Designing a minibinder for an Anoxynatronum ABC transport system ATP-binding protein

This site on the ATP-binding protein of an Anoxynatronum ABC transport system poses a mixed chemical problem. A binder must cover leucine, methionine and phenylalanine side chains while accommodating the arginines, glutamates and exposed backbone among them.

Target sequence: MFQINQLRVGSILDIPALTIEPQTITCINGESGSGKSTFLRLLNRMISPDTGTINYQGTPLEEIDPVTLRRQVVMMSQEPLLFPGSIADNLQMGLRFSEKPDASGTELAEMLRFVKLQQPLDKDPFKLSGGEKQRLALGRVLLMNPDVLLLDEPSASLDDETESFVLQRVVERVHQQQKTLLLVTHSKTLAASMGEKHLVFAHGTPRDVTGGISHE

Starting binder, 68 residues: QPYKFTKEEVEKIAESALEQVKEYLERKERGEVEDDDPGYPFDEEFLWAIAELAKRFGIPGFEPKLFQ

The predicted pose of the binder on its target:
Amino acid sequence: MFQINQLRVGSILDIPALTIEPQTITCINGESGSGKSTFLRLLNRMISPDTGTINYQGTPLEEIDPVTLRRQVVMMSQEPLLFPGSIADNLQMGLRFSEKPDASGTELAEMLRFVKLQQPLDKDPFKLSGGEKQRLALGRVLLMNPDVLLLDEPSASLDDETESFVLQRVVERVHQQQKTLLLVTHSKTLAASMGEKHLVFAHGTPRDVTGGISHE
Amino acid sequence: QPYKFTKEEVEKIAESALEQVKEYLERKERGEVEDDDPGYPFDEEFLWAIAELAKRFGIPGFEPKLFQ
């Protein structure tokens, strides 16, 4: 899916070589400040590297139209944006910005159940809790049905049980749809049970630890 | 059938987004935001999408530098 060579971003990232496999769940771990979020932002061109290359399906990222790329490679960040209107309007907004038809009322109701958001579709989303806002934003992204999903600590406001339940459902959905997921999480349980590939970032450099000796 | 935005809708979306960015940046300046990784301030993908719609409708004051 991605080929990364000799990539540098200031003192934050130094990646000699890395390949992200298509149709694979890649879990990303590492200490705070190790470059995990910066790495995700490179993959859909939210930022550009200082040096090196990133290819997406064999094409250099800088040669791909950013609007086209971001409709295929979608990131959910830690601080979700909300839109005026209802929860229903917010769930639709990813499709609307992508110039796609609105989802049906049935699809919206199913998505709310999927992300464990037990609120009426006509509620003001600005009155949601922080965890509820994040689950709304997750539902919005999932309705876009992206080819590549980038999740950056998608449950910072959730307890571990709710986080594990929702993220497990996301992994299963990605598998069923033969899509690609990169997941930054501190949940070692989720990473161990669901990741097909495992990366550990240390000092801005990832190591593939898939099938290696687990240190936790 | 793709959804069609009106200019009024895009104006409201852009105004709300600017307020949310301002509030986030104020919280970050006060040290009230957890910085696990450097420099990731907000939901940039939707901010860029709004910027493109605002440009399409000729709405001033929503530019990419506001997200940096």

All structures and effects here come from computation, not experiment. Each design is compared with the parent sequence, the best so far, which carries forward unless bettered. Replaced residues are always the binder's, and those they touch are the target's.

The first design is Phe5→Glu/Glu45→Ile. Phe5 rests on target Met93, Arg96 and Phe97, while Glu45 hydrogen-bonds to Asn44 and the Met75 backbone. The prediction is that the pair greatly weakens binding. Glu5 hardly reaches the target, and Ile45 meets Arg70 and Met144 without hydrogen bonds. Either lost packing or lost polar pairing could be responsible.

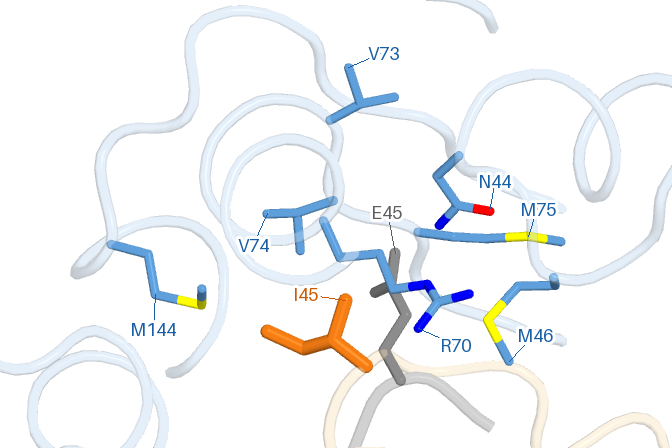
Glu45→Ile near target Asn44, Arg70 and Met144, with the old side chain gray, the new one orange and target residues blue. The close-ups each come from a single predicted structure, whose polar contacts are dashed; the description keeps to bonds found in a majority of the models.

Gly39→Ile/Tyr40→Leu changes two loop residues that graze target Arg41. Predicted binding is flat. Ile39 now lies against Arg41 and Ile47, to no evident benefit, and Leu40 stays peripheral.

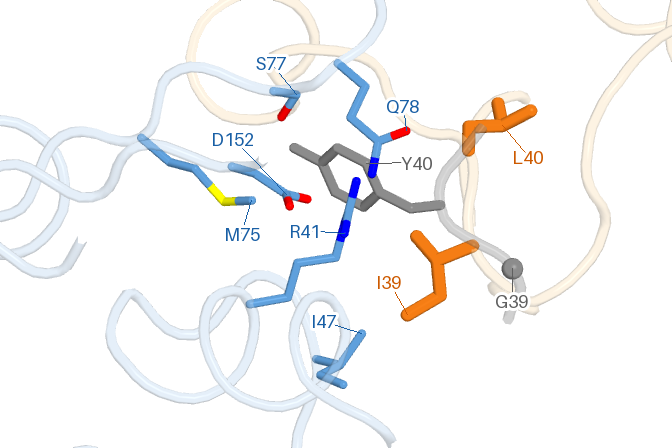
Gly39→Ile/Tyr40→Leu near target Arg41 and Ile47.

In Gln20→Arg/Glu44→Val, the glutamine touches target Leu81 and Phe126 and bonds to the Leu82 backbone, while the glutamate forms a salt bridge with Arg41. Modelled binding deteriorates. Arg20 pairs with Glu79 but leaves Leu82 and Phe126, and Val44 touches only Met46. The new bridge apparently fails to repay these losses.

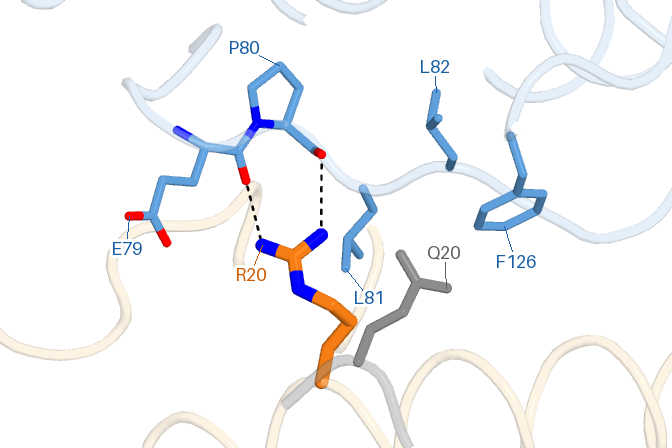
Gln20→Arg near target Glu79, Leu82 and Phe126.

Pro38→Asp/Tyr40→Leu/Glu44→Gln/Glu45→Asn replaces a proline touching target Ile12, the peripheral tyrosine, and the glutamates engaging Arg41 and Asn44. This variant is expected to bind about as well as the parent sequence. Asp38 bonds to Thr38, and Asn45 adds bonds to the Arg70 and Val73 backbone, perhaps offsetting the lost Arg41 bridge.

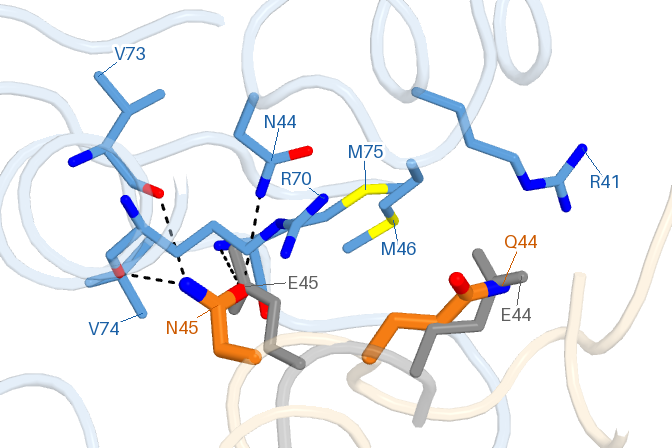
Glu44→Gln/Glu45→Asn near target Arg41, Asn44 and Val73.

Next is Asp37→Glu/Gly39→Leu/Leu47→Phe/Leu53→Met. Asp37 bonds to the target's Gly33–Ser37 stretch, Gly39 skims Arg41, and the leucines touch Leu81 and Phe97, respectively. The calculation suggests that binding is essentially unchanged. Glu37 holds much the same stretch, Leu39 adds little, and Phe47 and Met53 keep the leucines' partners, suggesting tolerance for other hydrophobic shapes.

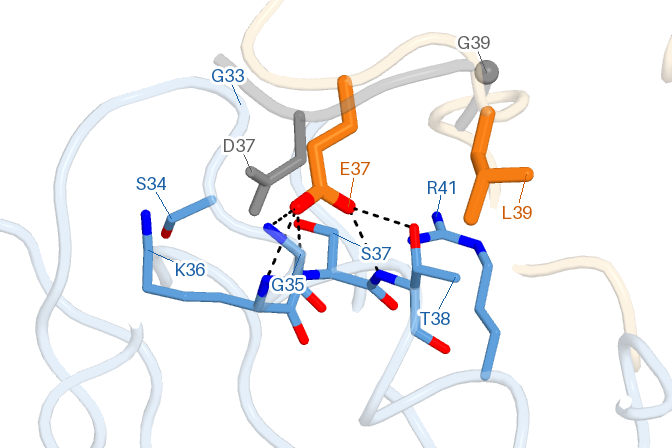
Asp37→Glu/Gly39→Leu near target Gly35, Ser37 and Thr38.

In Tyr3→Arg/Phe46→Tyr/Leu47→Met/Arg56→His, Tyr3 starts against target Arg96, Phe46 among Phe83, Gly94, Phe97 and Arg140, Leu47 against Leu81, and Arg56 just within reach of Glu99. Computed binding comes out level. The first three positions keep their partners, and His56 has none. Tyr46 adds a hydrogen bond to Arg140 while Arg3 brings like charge near Arg96, so the effects may cancel.

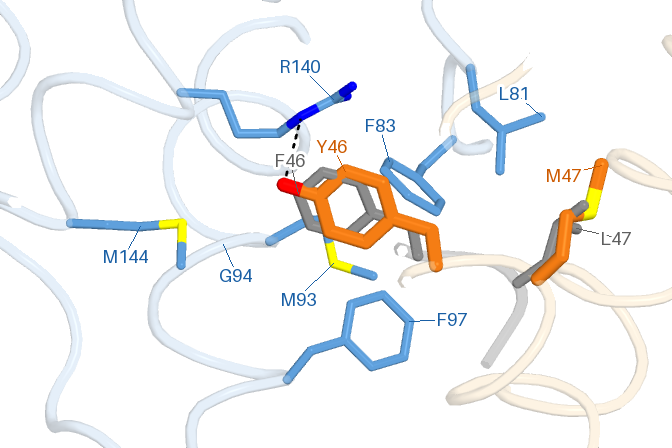
Phe46→Tyr/Leu47→Met near target Leu81, Phe97 and Arg140.

Asp36→Glu/Glu44→Asp/Ile50→Met/Glu52→Met alters residues that meet target Gly33, Arg41, Phe97 and, faintly, Val67, respectively. Predicted binding declines. Glu36 gains a salt bridge with Lys36 but approaches the negative Asp152, and the others keep their partners. Binder Asp37 loses its bonds to Lys36 and Ser37, a possible cost, though the contacts give no clear cause.

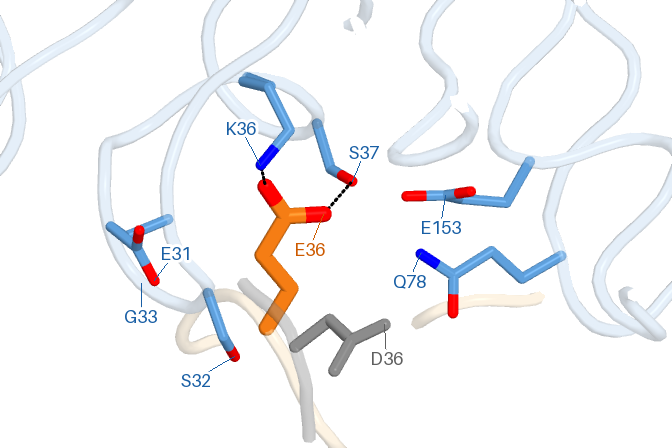
Asp36→Glu near target Ser32, Gly33 and Lys36.

In Asp37→Asn/Phe42→Leu/Glu44→Asn/Arg56→Lys, the old residues hold the target backbone around Lys36, cover Glu79 and Leu81, bridge to Arg41 and brush Glu99, respectively. The variant is predicted to bind about as avidly as the parent sequence. Asn37 moves to Arg41, Leu42 keeps only Glu79, and the other two make little or no contact. The original Asp37 bonds thus seem dispensable.

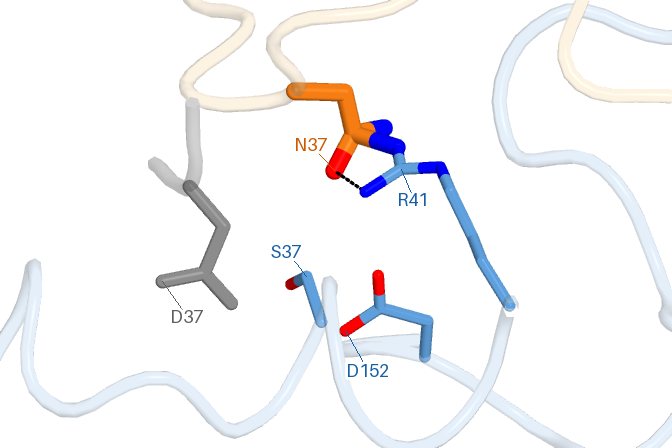
Asp37→Asn near target Ser37 and Arg41, with the old binder overlaid on the new pose.

Glu44→Gln/Glu45→Asn/Ala49→Glu/Ile50→Val falls in the second helix, where the glutamates engage target Arg41 and Asn44 and the other two touch Phe97. The prediction is that it strengthens binding, and it becomes the parent sequence. Gln44 touches Met46, Asn45 keeps the bonds to Asn44 and Met75, and Glu49 forms a salt bridge with Arg71. Val50 recedes, while binder Phe46 gains Leu81, Val141 and Met144. Since the first two replacements appeared earlier in a neutral design, the new bridge is a plausible contributor, but no design isolates it.

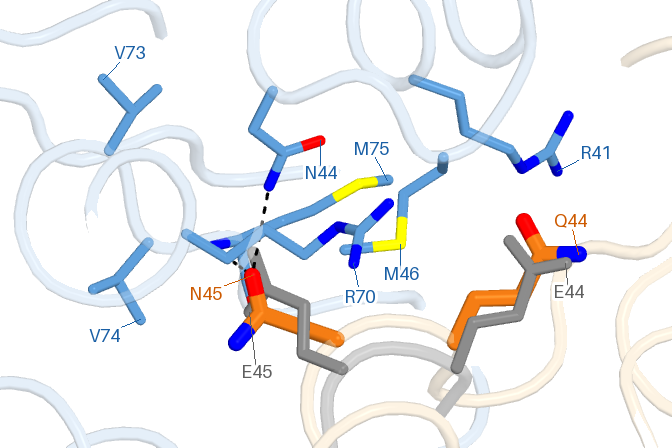
Glu44→Gln/Glu45→Asn near target Asn44, Met46 and Met75.

In Tyr24→Phe/Pro41→Ala/Phe46→Trp/Trp48→Tyr, Tyr24 starts against target Glu79, Pro41 bonds through its backbone to Ser77, Phe46 fills the pocket by Phe97, and Trp48 covers Met46 and Arg70. The computed call is that binding is flat. Phe24 and Tyr48 keep their partners, Ala41 makes little contact, and Trp46 loses Val141. Binder Asp43 also loses its salt bridge with Arg140, possibly disturbed by the larger ring.

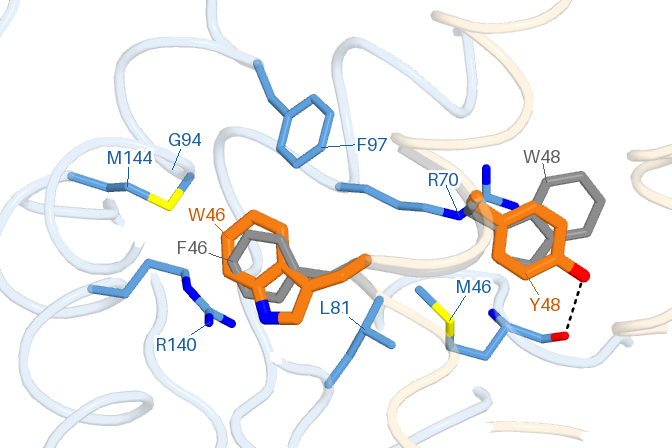
Phe46→Trp/Trp48→Tyr near target Met46, Phe97 and Arg140.

Pro41→Ala/Trp48→Tyr repeats just two of those replacements, at the contacts with target Ser77 and with Met46 and Arg70. Modelled binding improves, and this becomes the parent sequence. Ala41 pairs backbone to backbone with Gln78 and Glu79, binder Phe42 takes up a backbone bond to Ser77, and Tyr48 preserves the packing. Unlike proline, alanine has a backbone NH and more freedom, which may help the loop settle. The comparison suggests that Phe24, Trp46 or both masked this gain in the previous design.

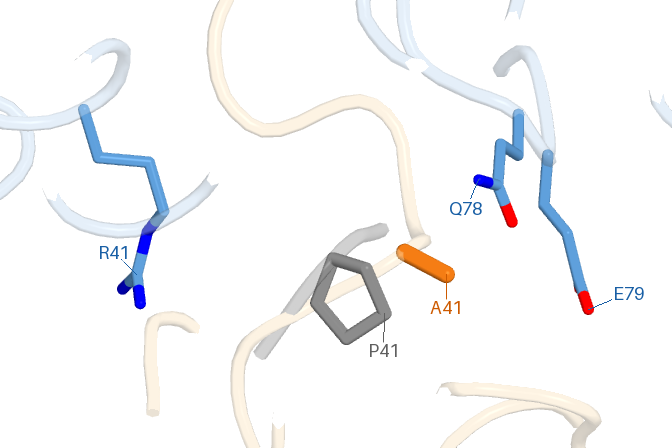
Pro41→Ala near target Gln78 and Glu79.

Phe42→Tyr/Arg56→Lys changes the ring lying on target Glu79 and Leu81 and an arginine that now bridges to Glu99. This variant is expected to bind less avidly than the parent sequence. Tyr42 keeps the packing but loses the Ser77 backbone bond, and Lys56 scarcely reaches Glu99. Either loss could matter, however conservative the replacements look.

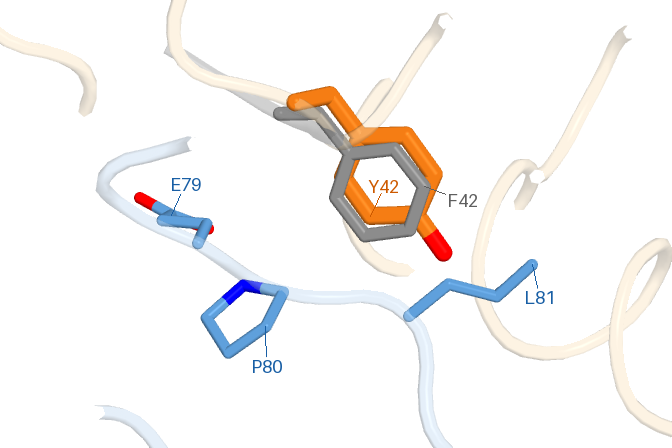
Phe42→Tyr near target Glu79, Pro80 and Leu81.

In Pro2→Ile/Asp43→Asn, the proline touches target Glu99, and the aspartate bonds to the Glu79 and Leu81 backbone and bridges to Arg140. The calculation suggests that the pair weakens binding. Ile2 keeps its partner, but Asn43 largely disengages, and binder Ala41 and Phe42 lose their backbone bonds. The negative charge probably anchors this loop.

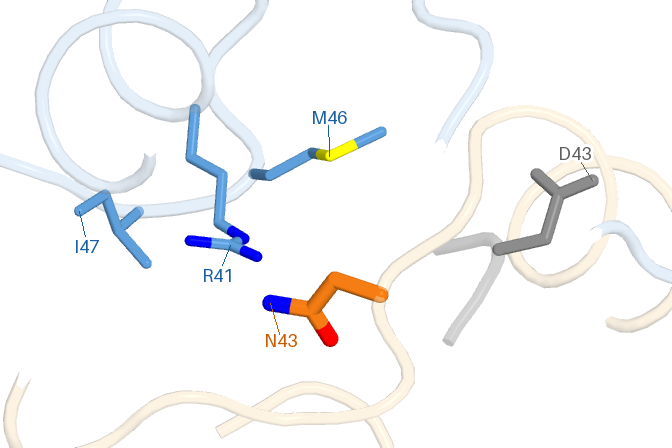
Asp43→Asn near target Arg41, Met46 and Ile47, with the old binder overlaid on the new pose.

Gln44→Leu/Glu49→Tyr/Arg56→Tyr/Phe67→Ile replaces the polar partners of target Arg41, Arg71 and Glu99, plus a ring that grazes Arg41. Predicted binding is down. Leu44 rests on Met46, Tyr49 meets Arg70, Phe97 and Met144, and the other two find no lasting partner. The added packing seems a poor trade for the salt bridges.

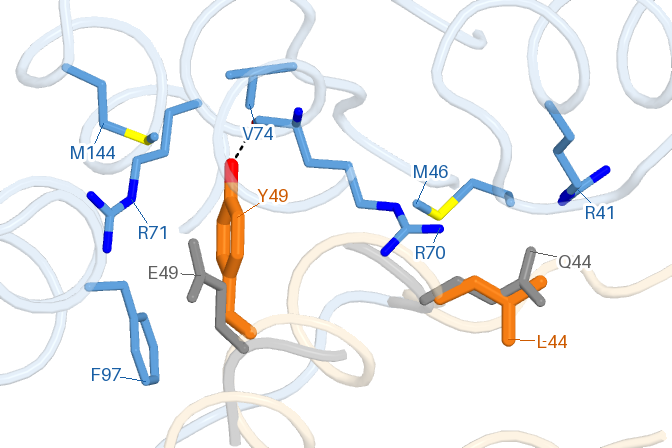
Gln44→Leu/Glu49→Tyr near target Met46, Arg70, Arg71 and Phe97.

Phe42→Tyr/Arg56→His returns to the ring on target Glu79 and Leu81 and the bridge to Glu99. Computed binding deteriorates. Tyr42 only skims the surface, His56 loses the bridge, and binder Ala41 loses its Gln78 bond. Because both positions again change together, their effects cannot be separated.

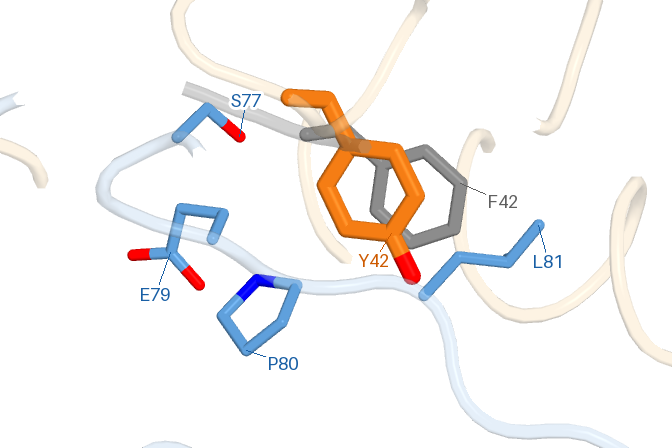
Phe42→Tyr near target Ser77, Glu79 and Leu81.

In Phe5→Ile/Leu47→Asn, the ring lies on target Met93 and Arg96, while the leucine now only brushes Leu81. The variant is predicted to bind far less avidly than the parent sequence. Ile5 touches Arg96 and Phe97 but not Met93, Asn47 stays marginal, and binder Asn45 loses its Met75 bond. Both large drops involve replacing Phe5, which suggests that its ring matters, although each includes a second replacement.

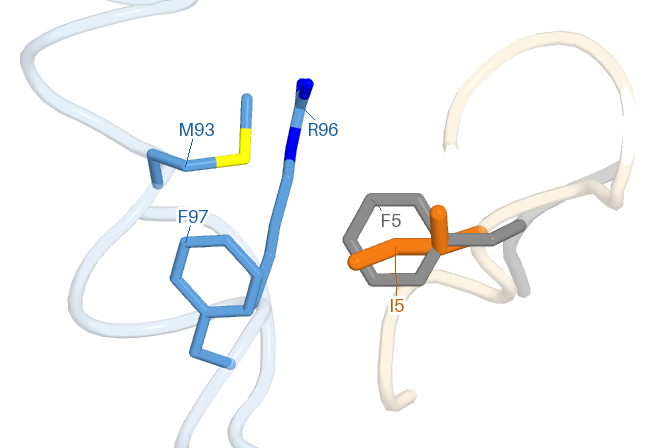
Phe5→Ile near target Met93, Arg96 and Phe97.

The best design overall carries Pro41→Ala/Glu44→Gln/Glu45→Asn/Trp48→Tyr/Ala49→Glu/Ile50→Val. It is predicted to bind better than the start, with a confidently modelled interface.

Final sequence: QPYKFTKEEVEKIAESALEQVKEYLERKERGEVEDDDPGYAFDQNFLYEVAELAKRFGIPGFEPKLFQ

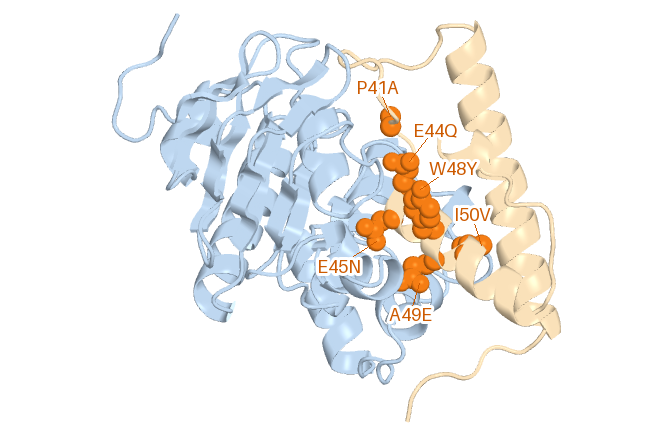
The final complex, with the target pale blue, the binder pale orange and side chains that differ from the start as orange spheres.

The predictions favor a binder with aromatic anchors and well-placed polar partners. Phe5 covers target Met93 and Arg96, Phe46 fills the pocket between Phe83 and Phe97, and Gln20 bonds to the Leu82 backbone. The binder loop does best with Ala41, Phe42 and an acidic Asp43, following the target backbone and pairing with Arg140. The second helix favors a hydrogen-bonding Asn45, an aromatic Tyr48, and charged Glu49 and Arg56 facing target Arg71 and Glu99. Binder positions 37 to 40 tolerate variety, and 47 and 53 accept other hydrophobic side chains. Although the evidence comes from combined replacements, the predictions advise against removing the Phe5 ring, neutralizing Asp43, placing tyrosine at 42, or giving up the salt bridges at 49 and 56.